# Minibinder design against a KilA-N DNA-binding domain-containing protein

The target was a KilA-N DNA-binding domain-containing protein from Bacteroidota.

Target sequence: MKGKIIQEKIFSIRGQQVILDKDLAELYQISLSQLHQQVQRNIKRFPKNFMFQLTAQEWNALKGGDQKLPFAFTEHGVAMLSSVLNSAPAIHMNRNIIRELVSSEFFKGCP

Starting binder sequence: SMSEEELEELLERLKAMSLMDIALELDKAHEEYEEQMEEIKANHGGEELEAKAKALDESTQKIIEVFQDAIWAKGAAQ

Predicted structure:
């Protein structure tokens, strides 16, 4: 069941399988502001291929509307994020998220 | 706890793993931290508990930074 919930939150953006910041916050059971705070405290640990902010065009293509532009995390970004959060719920959930991101990348060429 | 040499050896070992295996190792390290912290709480109190807990937290943070360096190495070259 956890795998399906996570898979529904995975998007393909810029040729990479990603999950958005608010979905990660939900899965980790923390607020979006807590997640952003930890990222900012550790910003040097998040290069562009780990985490990037969606453009307005990318967000509109996902039917995002007028909300703030979210940050997207790759599997490396998720691994790094769980290490900076350093909590049992995040670390446990992190393995499941990485598994789904890696497996979706493996199948991205399949119909 | 871990010497600088041991931390360097851990880093090289982690860099040779897949990202998924690094995540599994981090989970194990967290479980070990929890077990050690529970033992400290069960066997100590007062200032001794606080000192031992602080020492464990500091050594664990050094280990976490090694994991972060390994994850960085896996992805930053892309």
């Amino acid at each position: 069941m956890k795998g399906k919930i996570i898979q529904e939150k995975i998007f393909s953006i810029r040729g990479q399988q990603v999950i958005l910041d608010k979905d990660l916050a939900e899965l980790y059971q923390i607020s979006l502001s807590q997640l952003h705070q930890q990222v900012q405290r550790n910003i040097k640990r998040f290069p562009k291929n780990f985490m990037f902010q969606l453009t307005a065009q990318e967000w509109n293509a996902l039917k995002g509307g007028d909300q703030k532009l979210p940050f997207a995390f790759t599997e490396h970004g998720v691994a790094m994020l769980s290490s900076v959060l350093n909590s049992a719920p995040a670390i446990h959930m992190n393995r499941n998220i990485i598994r789904e991101l890696v497996s979706s990348e493996f199948f991205k060429g399949c119909p | 706890s871990m010497s600088e040499e041991e931390l360097e050896e851990l880093l090289e070992r982690l860099k040779a793993m897949s990202l998924m295996d690094i995540a599994l190792e981090l989970d194990k390290a967290h479980e070990e931290y929890e077990e050690q912290m529970e033992e400290i709480k069960a066997n100590h109190g007062g200032e001794e508990l606080e000192a031992k807990a602080k020492a464990l937290d500091e050594s664990t943070q050094k280990i976490i930074e090694v994991f972060q360096d390994a994850i960085w190495a896996k992805g930053a070259a892309q």

All structures and binding effects described here were computed, and none were measured.

## Step 1: Positions 71 and 72

Replacing I with V at position 71 and W with D at position 72, both in binder helix 3, had no clear effect on predicted binding. V71 kept the packing of I71 against target F50, A79 and M80. W72 had lain against target R45 and P47, whereas D72 formed a salt bridge with R45, perhaps offsetting the lost ring. The starting design remained the incumbent.

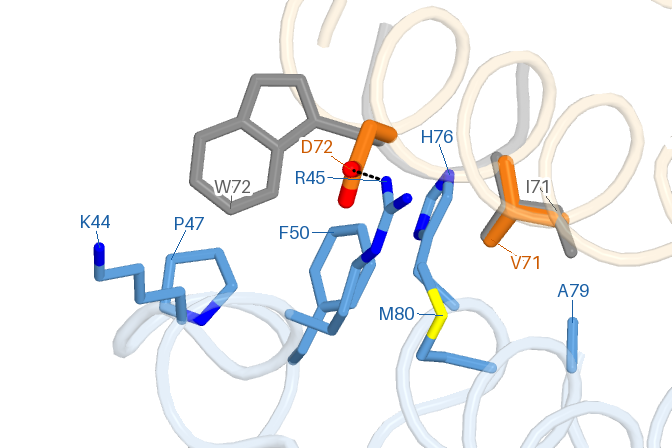
I to V at position 71 and W to D at position 72 near target R45, P47, F50, A79 and M80, with old side chains gray, new ones orange and target residues blue. Throughout, dashed lines are the polar contacts of just the one model drawn; only those that persist from model to model count as bonds in the text.

## Step 2: Position 64

For I to V at position 64, the takeaway was that predicted binding held steady. Both side chains packed from helix 3 against target S83, so the extra carbon of isoleucine appeared to add little. The incumbent was unchanged.

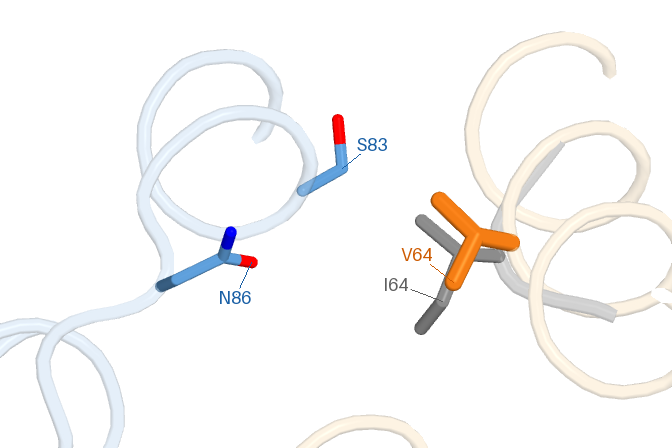
I to V at position 64, with target S83 and N86.

## Step 3: Position 76

The variant with A to M at position 76 was predicted to bind better. A76, near the end of helix 3, had made no consistent contact with the target. The longer methionine reached target P47, and covering that nonpolar ring plausibly supplied the gain. This design became the incumbent.

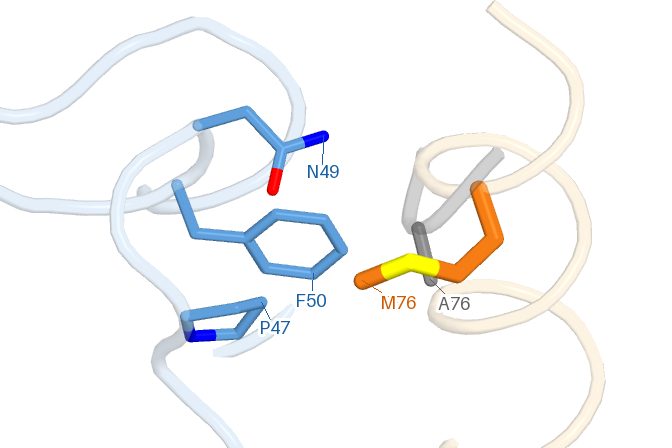
A to M at position 76, with target P47, N49 and F50.

## Step 4: Position 64

When I to M at position 64 was introduced into the incumbent, predicted binding improved. The contacts did not explain why: I64 had packed against target S83, while M64 only grazed S83 and N86. Binder Q68 also lost its hydrogen bond and packing with S83. M64 was carried forward alongside M76.

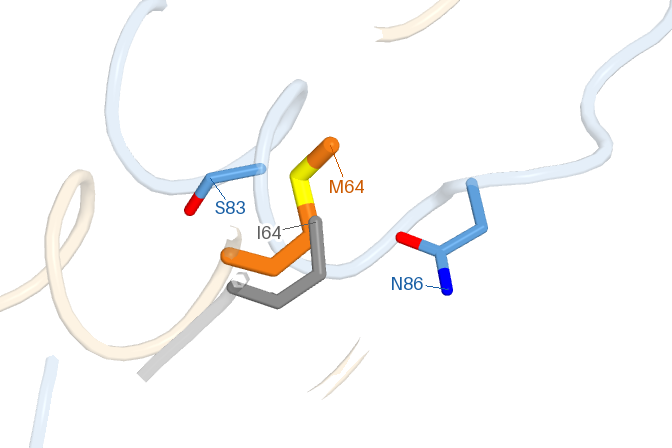
I to M at position 64, with target S83 and N86.

## Step 5: Position 27

The binder bearing D to Q at position 27 was expected to engage the target about as tightly as the incumbent. On this design, D27 in helix 2 rested against target H92, and Q27 lay against I91 instead. The negative charge seemed dispensable in that setting. D27 stayed.

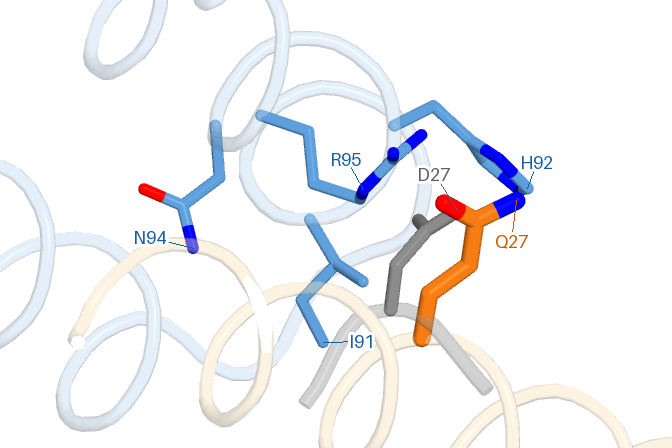
D to Q at position 27, with target I91, H92, N94 and R95.

## Step 6: Positions 26 and 65

With L to Y at position 26 and E to D at position 65, the modelled interaction lost a great deal of strength. L26 in helix 2 had packed against target S82 and S83. Y26 left S82, packed on S83 and I91, and hydrogen-bonded to the S83 backbone. Position 65 in helix 3 only brushed target R45 with either acid.

Elsewhere, binder Q68 stopped packing on R45, and binder I71 lost target F50. The bulky ring may have disturbed the seating of helix 3, though the two replacements could not be judged separately. Neither was kept.

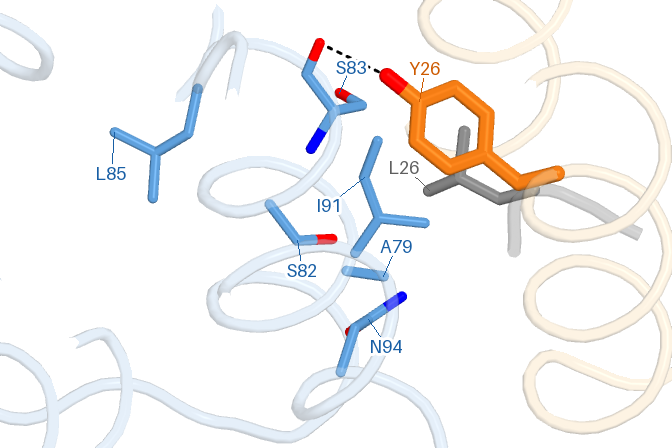
L to Y at position 26, with target residues including S82, S83 and I91.

## Step 7: Position 20

M to Q at position 20 left predicted binding essentially unchanged. M20 in helix 2 had packed against target R95, I98 and R99. The more polar Q20 touched V102 instead, while binder Q68 picked up target V84. These new contacts may have balanced the losses, and the incumbent stood.

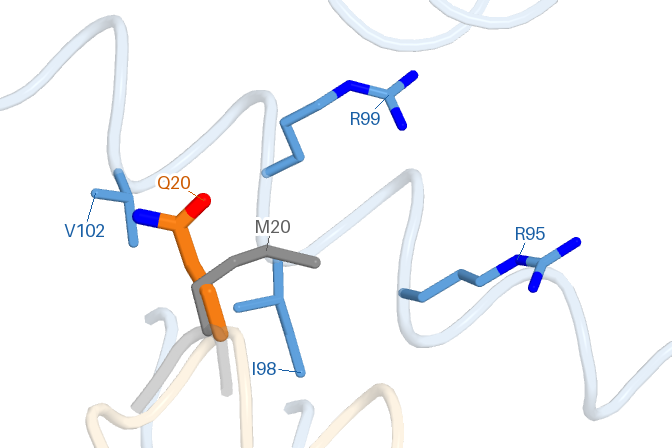
M to Q at position 20, with target R95, I98, R99 and V102.

## Step 8: Positions 26 and 74

For L to W at position 26 together with K to Y at position 74, the result was that predicted binding deteriorated sharply. Like tyrosine before it, W26 gave up target S82 and packed on S83 and I91. In helix 3, Y74 packed against target H76, which K74 had scarcely reached, and binder M20 lost target R95.

A second large drop involving an aromatic at position 26 suggested limited room there, although neither ring had been tried alone. Both replacements were discarded.

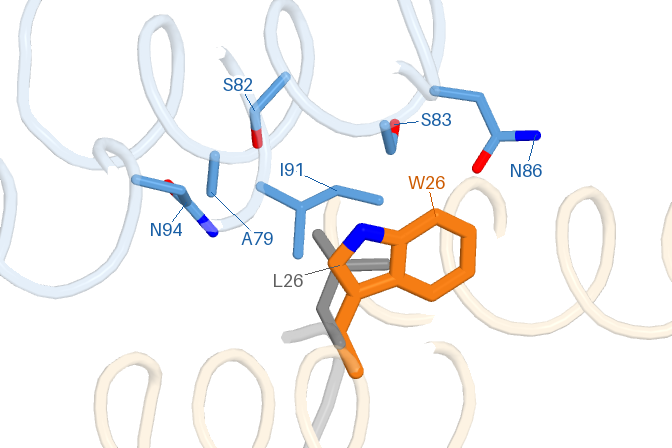
L to W at position 26, with target residues including S82, S83 and I91.

## Step 9: Position 68

The variant with Q to P at position 68 was predicted to bind worse. Q68 had hydrogen-bonded to target R45 and packed on R45 and M80. P68 kept that packing and added S83 and V84, but lost the hydrogen bond. Proline also lacks the backbone NH that a helix relies on, so strain in helix 3 may have contributed. Q68 was retained.

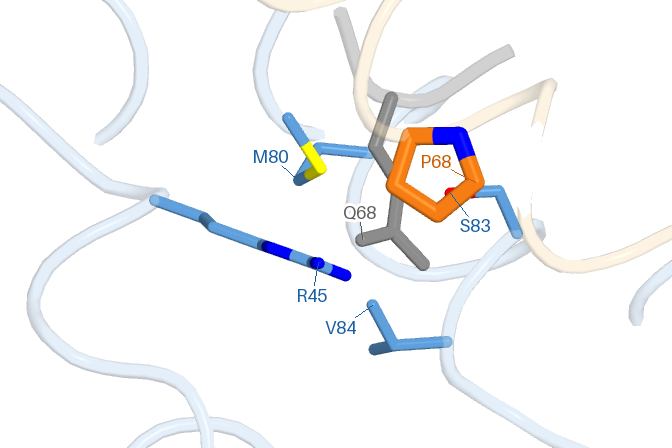
Q to P at position 68, with target R45, M80, S83 and V84.

## Step 10: Position 27

When D to E at position 27 was introduced, computed binding held steady. The longer acid left target H92, packed on I91 and R95, and formed a salt bridge with R95. Binder L26 shifted from target S82 to I91, binder H30 gained target A88, and binder I71 lost target F50. The salt bridge thus came with no net benefit, and D27 stayed.

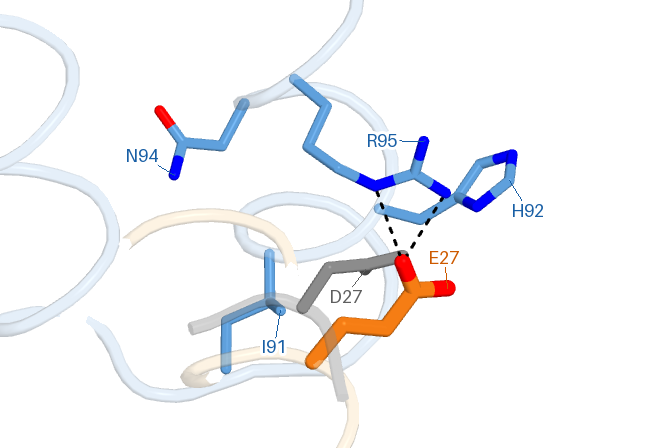
D to E at position 27, with target I91, H92, N94 and R95.

## Step 11: Position 26

The binder bearing L to V at position 26 was predicted to engage the target less tightly than the incumbent. The shorter valine hardly reached target S82 and S83, against which leucine had packed. Taken with the aromatic variants, this suggested a site where leucine was long enough to make contact without crowding. L26 remained.

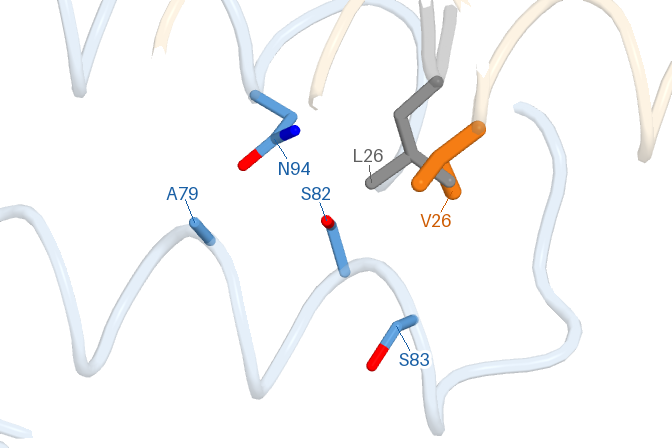
L to V at position 26, with target A79, S82, S83 and N94.

## Step 12: Position 75

With G to S at position 75, the modelled interaction became much weaker than the incumbent's. G75, late in helix 3, had made a backbone hydrogen bond to target N49. S75 lost that bond and packed against target F50 and H76. Along binder helix 2, L26 and D27 gained target I91 and H30 gained A88, while M20 lost R95 and L26 lost S82.

Even a small side chain may have prevented the close backbone approach that glycine allowed. G75 was kept.

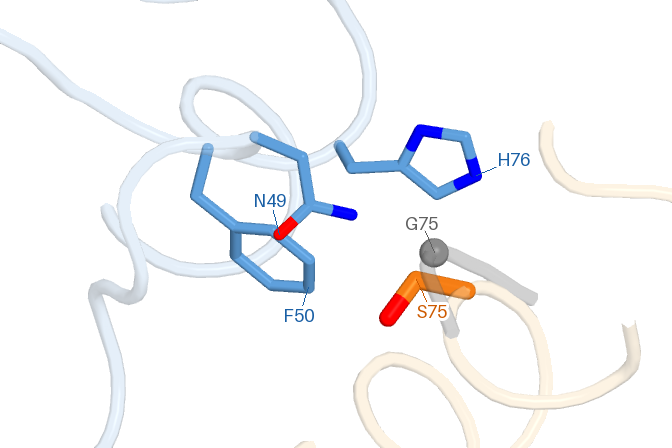
G to S at position 75, with target N49, F50 and H76.

## Step 13: Positions 20 and 23

M to L at position 20 combined with A to L at position 23 improved predicted binding. In helix 2, L20 exchanged the methionine's contacts with target R95, I98 and R99 for V102 and F107. A23 had only skimmed target N94 and I98, whereas L23 packed against A79, I98 and F107.

The binder also shifted on the target. Its L19 gained F107, D27 gained I98 and H30 gained N94, while its L24 lost R95 and I71 lost F50. Fuller burial of the hydrophobic patch around F107 was a likely reason for the improvement, but neither leucine could be credited alone. Both joined M64 and M76 in the new incumbent.

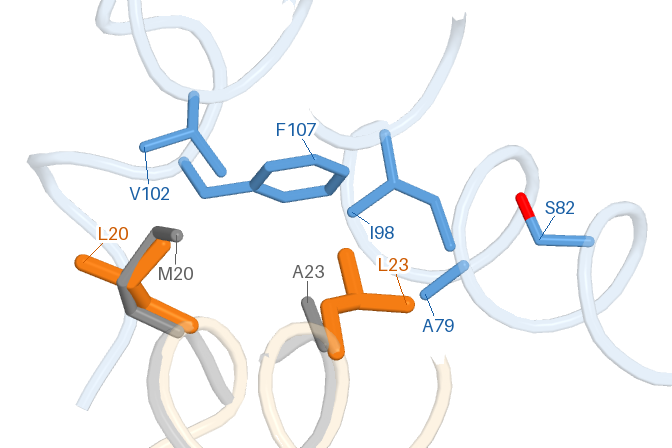
M to L at position 20 and A to L at position 23, with the old binder laid onto the new pose beside target A79, S82, I98, V102 and F107.

## Step 14: Position 69

For D to N at position 69, the finding was that predicted binding stayed about level. The salt bridge from D69 in helix 3 to target R45 became a hydrogen bond from N69. A neutral polar partner apparently served the arginine about as well. The incumbent kept D69.

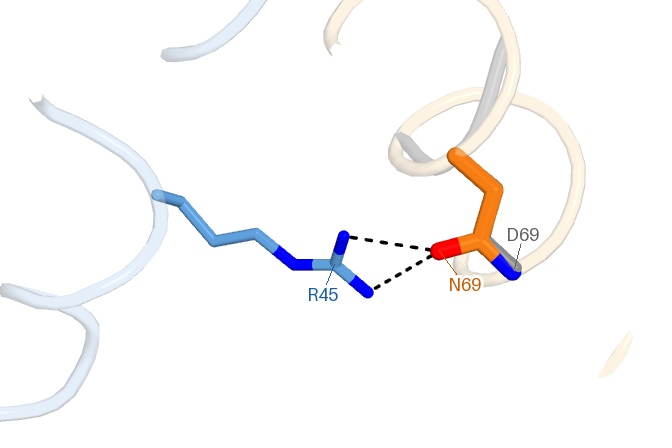
D to N at position 69, with target R45.

## Step 15: Position 68

The variant with Q to Y at position 68 was predicted to bind far worse. In the shifted pose, Q68 hydrogen-bonded to target R45 and the S83 backbone, and packed on R45, M80, S83 and V84. Y68 preserved the packing but traded those bonds for a hydrogen bond to target S87. Binder L26, H30 and Y33 lost target S82, N94 and A88, respectively.

Both proline and tyrosine had removed the bond to R45, which pointed to a role for the glutamine amide. The ring may also have levered helix 2 away. Q68 stayed.

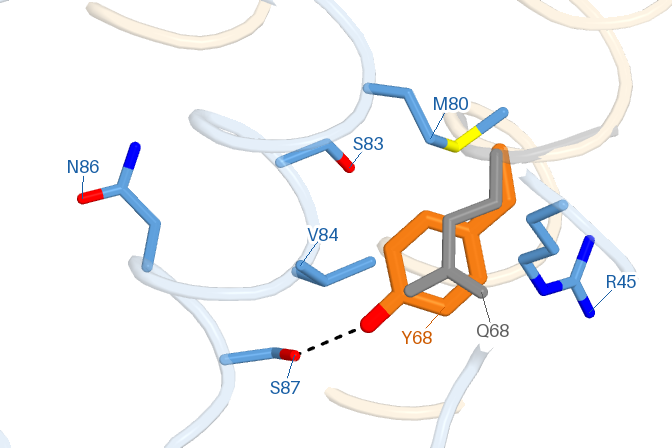
Q to Y at position 68, with target residues including R45, M80, S83, V84 and S87.

## Step 16: Position 67

When F to H at position 67 was introduced, predicted binding declined. Both rings in helix 3 made only glancing contact with target S83, so the interface did not account for the loss. The more polar histidine might have supported the binder's own packing less well. F67 was retained.

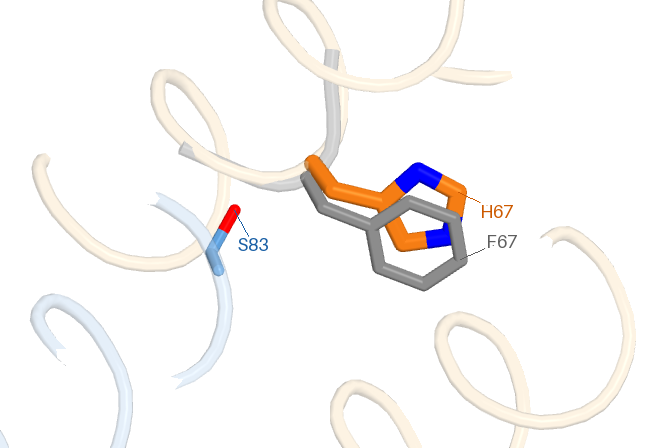
F to H at position 67, with target S83.

## Step 17: Position 61

The binder bearing Q to Y at position 61 was expected to hold the target about as tightly as the incumbent. Q61 in helix 3 had hydrogen-bonded to target N86, and Y61 packed against it instead. The two kinds of contact appeared interchangeable here, and Q61 remained.

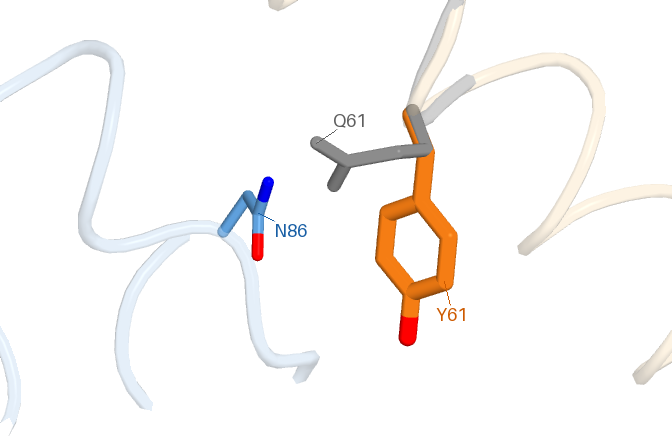
Q to Y at position 61, with target N86.

## Step 18: Position 30

With H to F at position 30, the modelled interaction kept roughly the incumbent's strength. H30 in helix 2 packed on target I91 and N94, and F30 extended this to R95 and I98. The contacts did not reveal why broader packing brought no gain. H30 was kept.

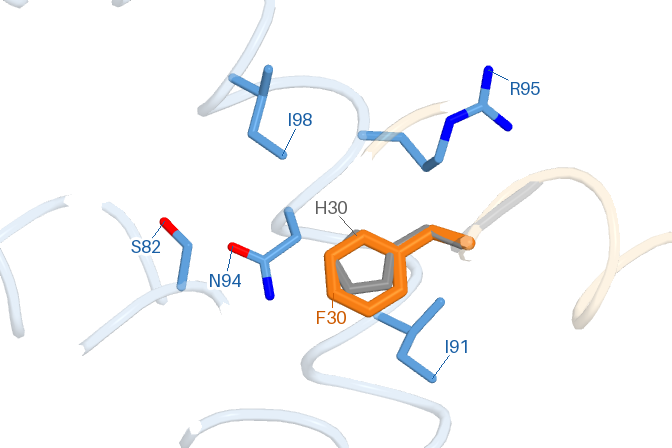
H to F at position 30, with target S82, I91, N94, R95 and I98.

## The final design

The design from step 13 was the best overall. It carried M to L at position 20, A to L at position 23, I to M at position 64 and A to M at position 76. It was predicted to bind far better than the starting design, with a confidently modelled interface.

Final binder sequence: SMSEEELEELLERLKAMSLLDILLELDKAHEEYEEQMEEIKANHGGEELEAKAKALDESTQKIMEVFQDAIWAKGMAQ

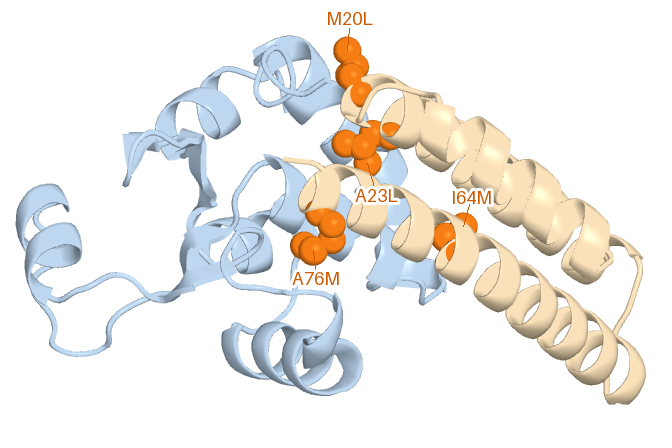
The whole final complex, with the target pale blue, the binder pale orange and side chains that differ from the start shown as orange spheres.

## What the predictions favored for this target

On binder helix 2, the predictions favored aliphatic side chains at positions 19, 20 and 23, which together covered target A79, I98, V102 and F107. Position 26 did best with leucine against target S82 and S83. Farther along, binder D27 and E34 formed salt bridges with target R95, and binder H30 and Y33 packed on target I91. Position 27 had also accepted glutamine or glutamate before the pose shifted, and position 30 accepted phenylalanine.

On helix 3, the predictions favored glutamine at position 68 to hydrogen-bond with target R45 and the S83 backbone, and glycine at position 75 for the backbone bond to target N49. Methionine was preferred at position 76, where it covered target P47, and at position 64, for reasons the contacts left open. Binder I71 packed on target A79 and M80, and binder W72 on R45 and P47, though valine and aspartate were tolerated there as a pair. Position 69 could meet R45 with an acid or an amide.

The predictions argued against serine at position 75, proline or tyrosine at position 68, histidine at position 67 and valine at position 26. They also cast doubt on large aromatics at position 26, which were tried only alongside other replacements. Overall, they favored extending nonpolar contact near target F107 and P47 while preserving the hydrogen bonds made by binder Q68 and G75.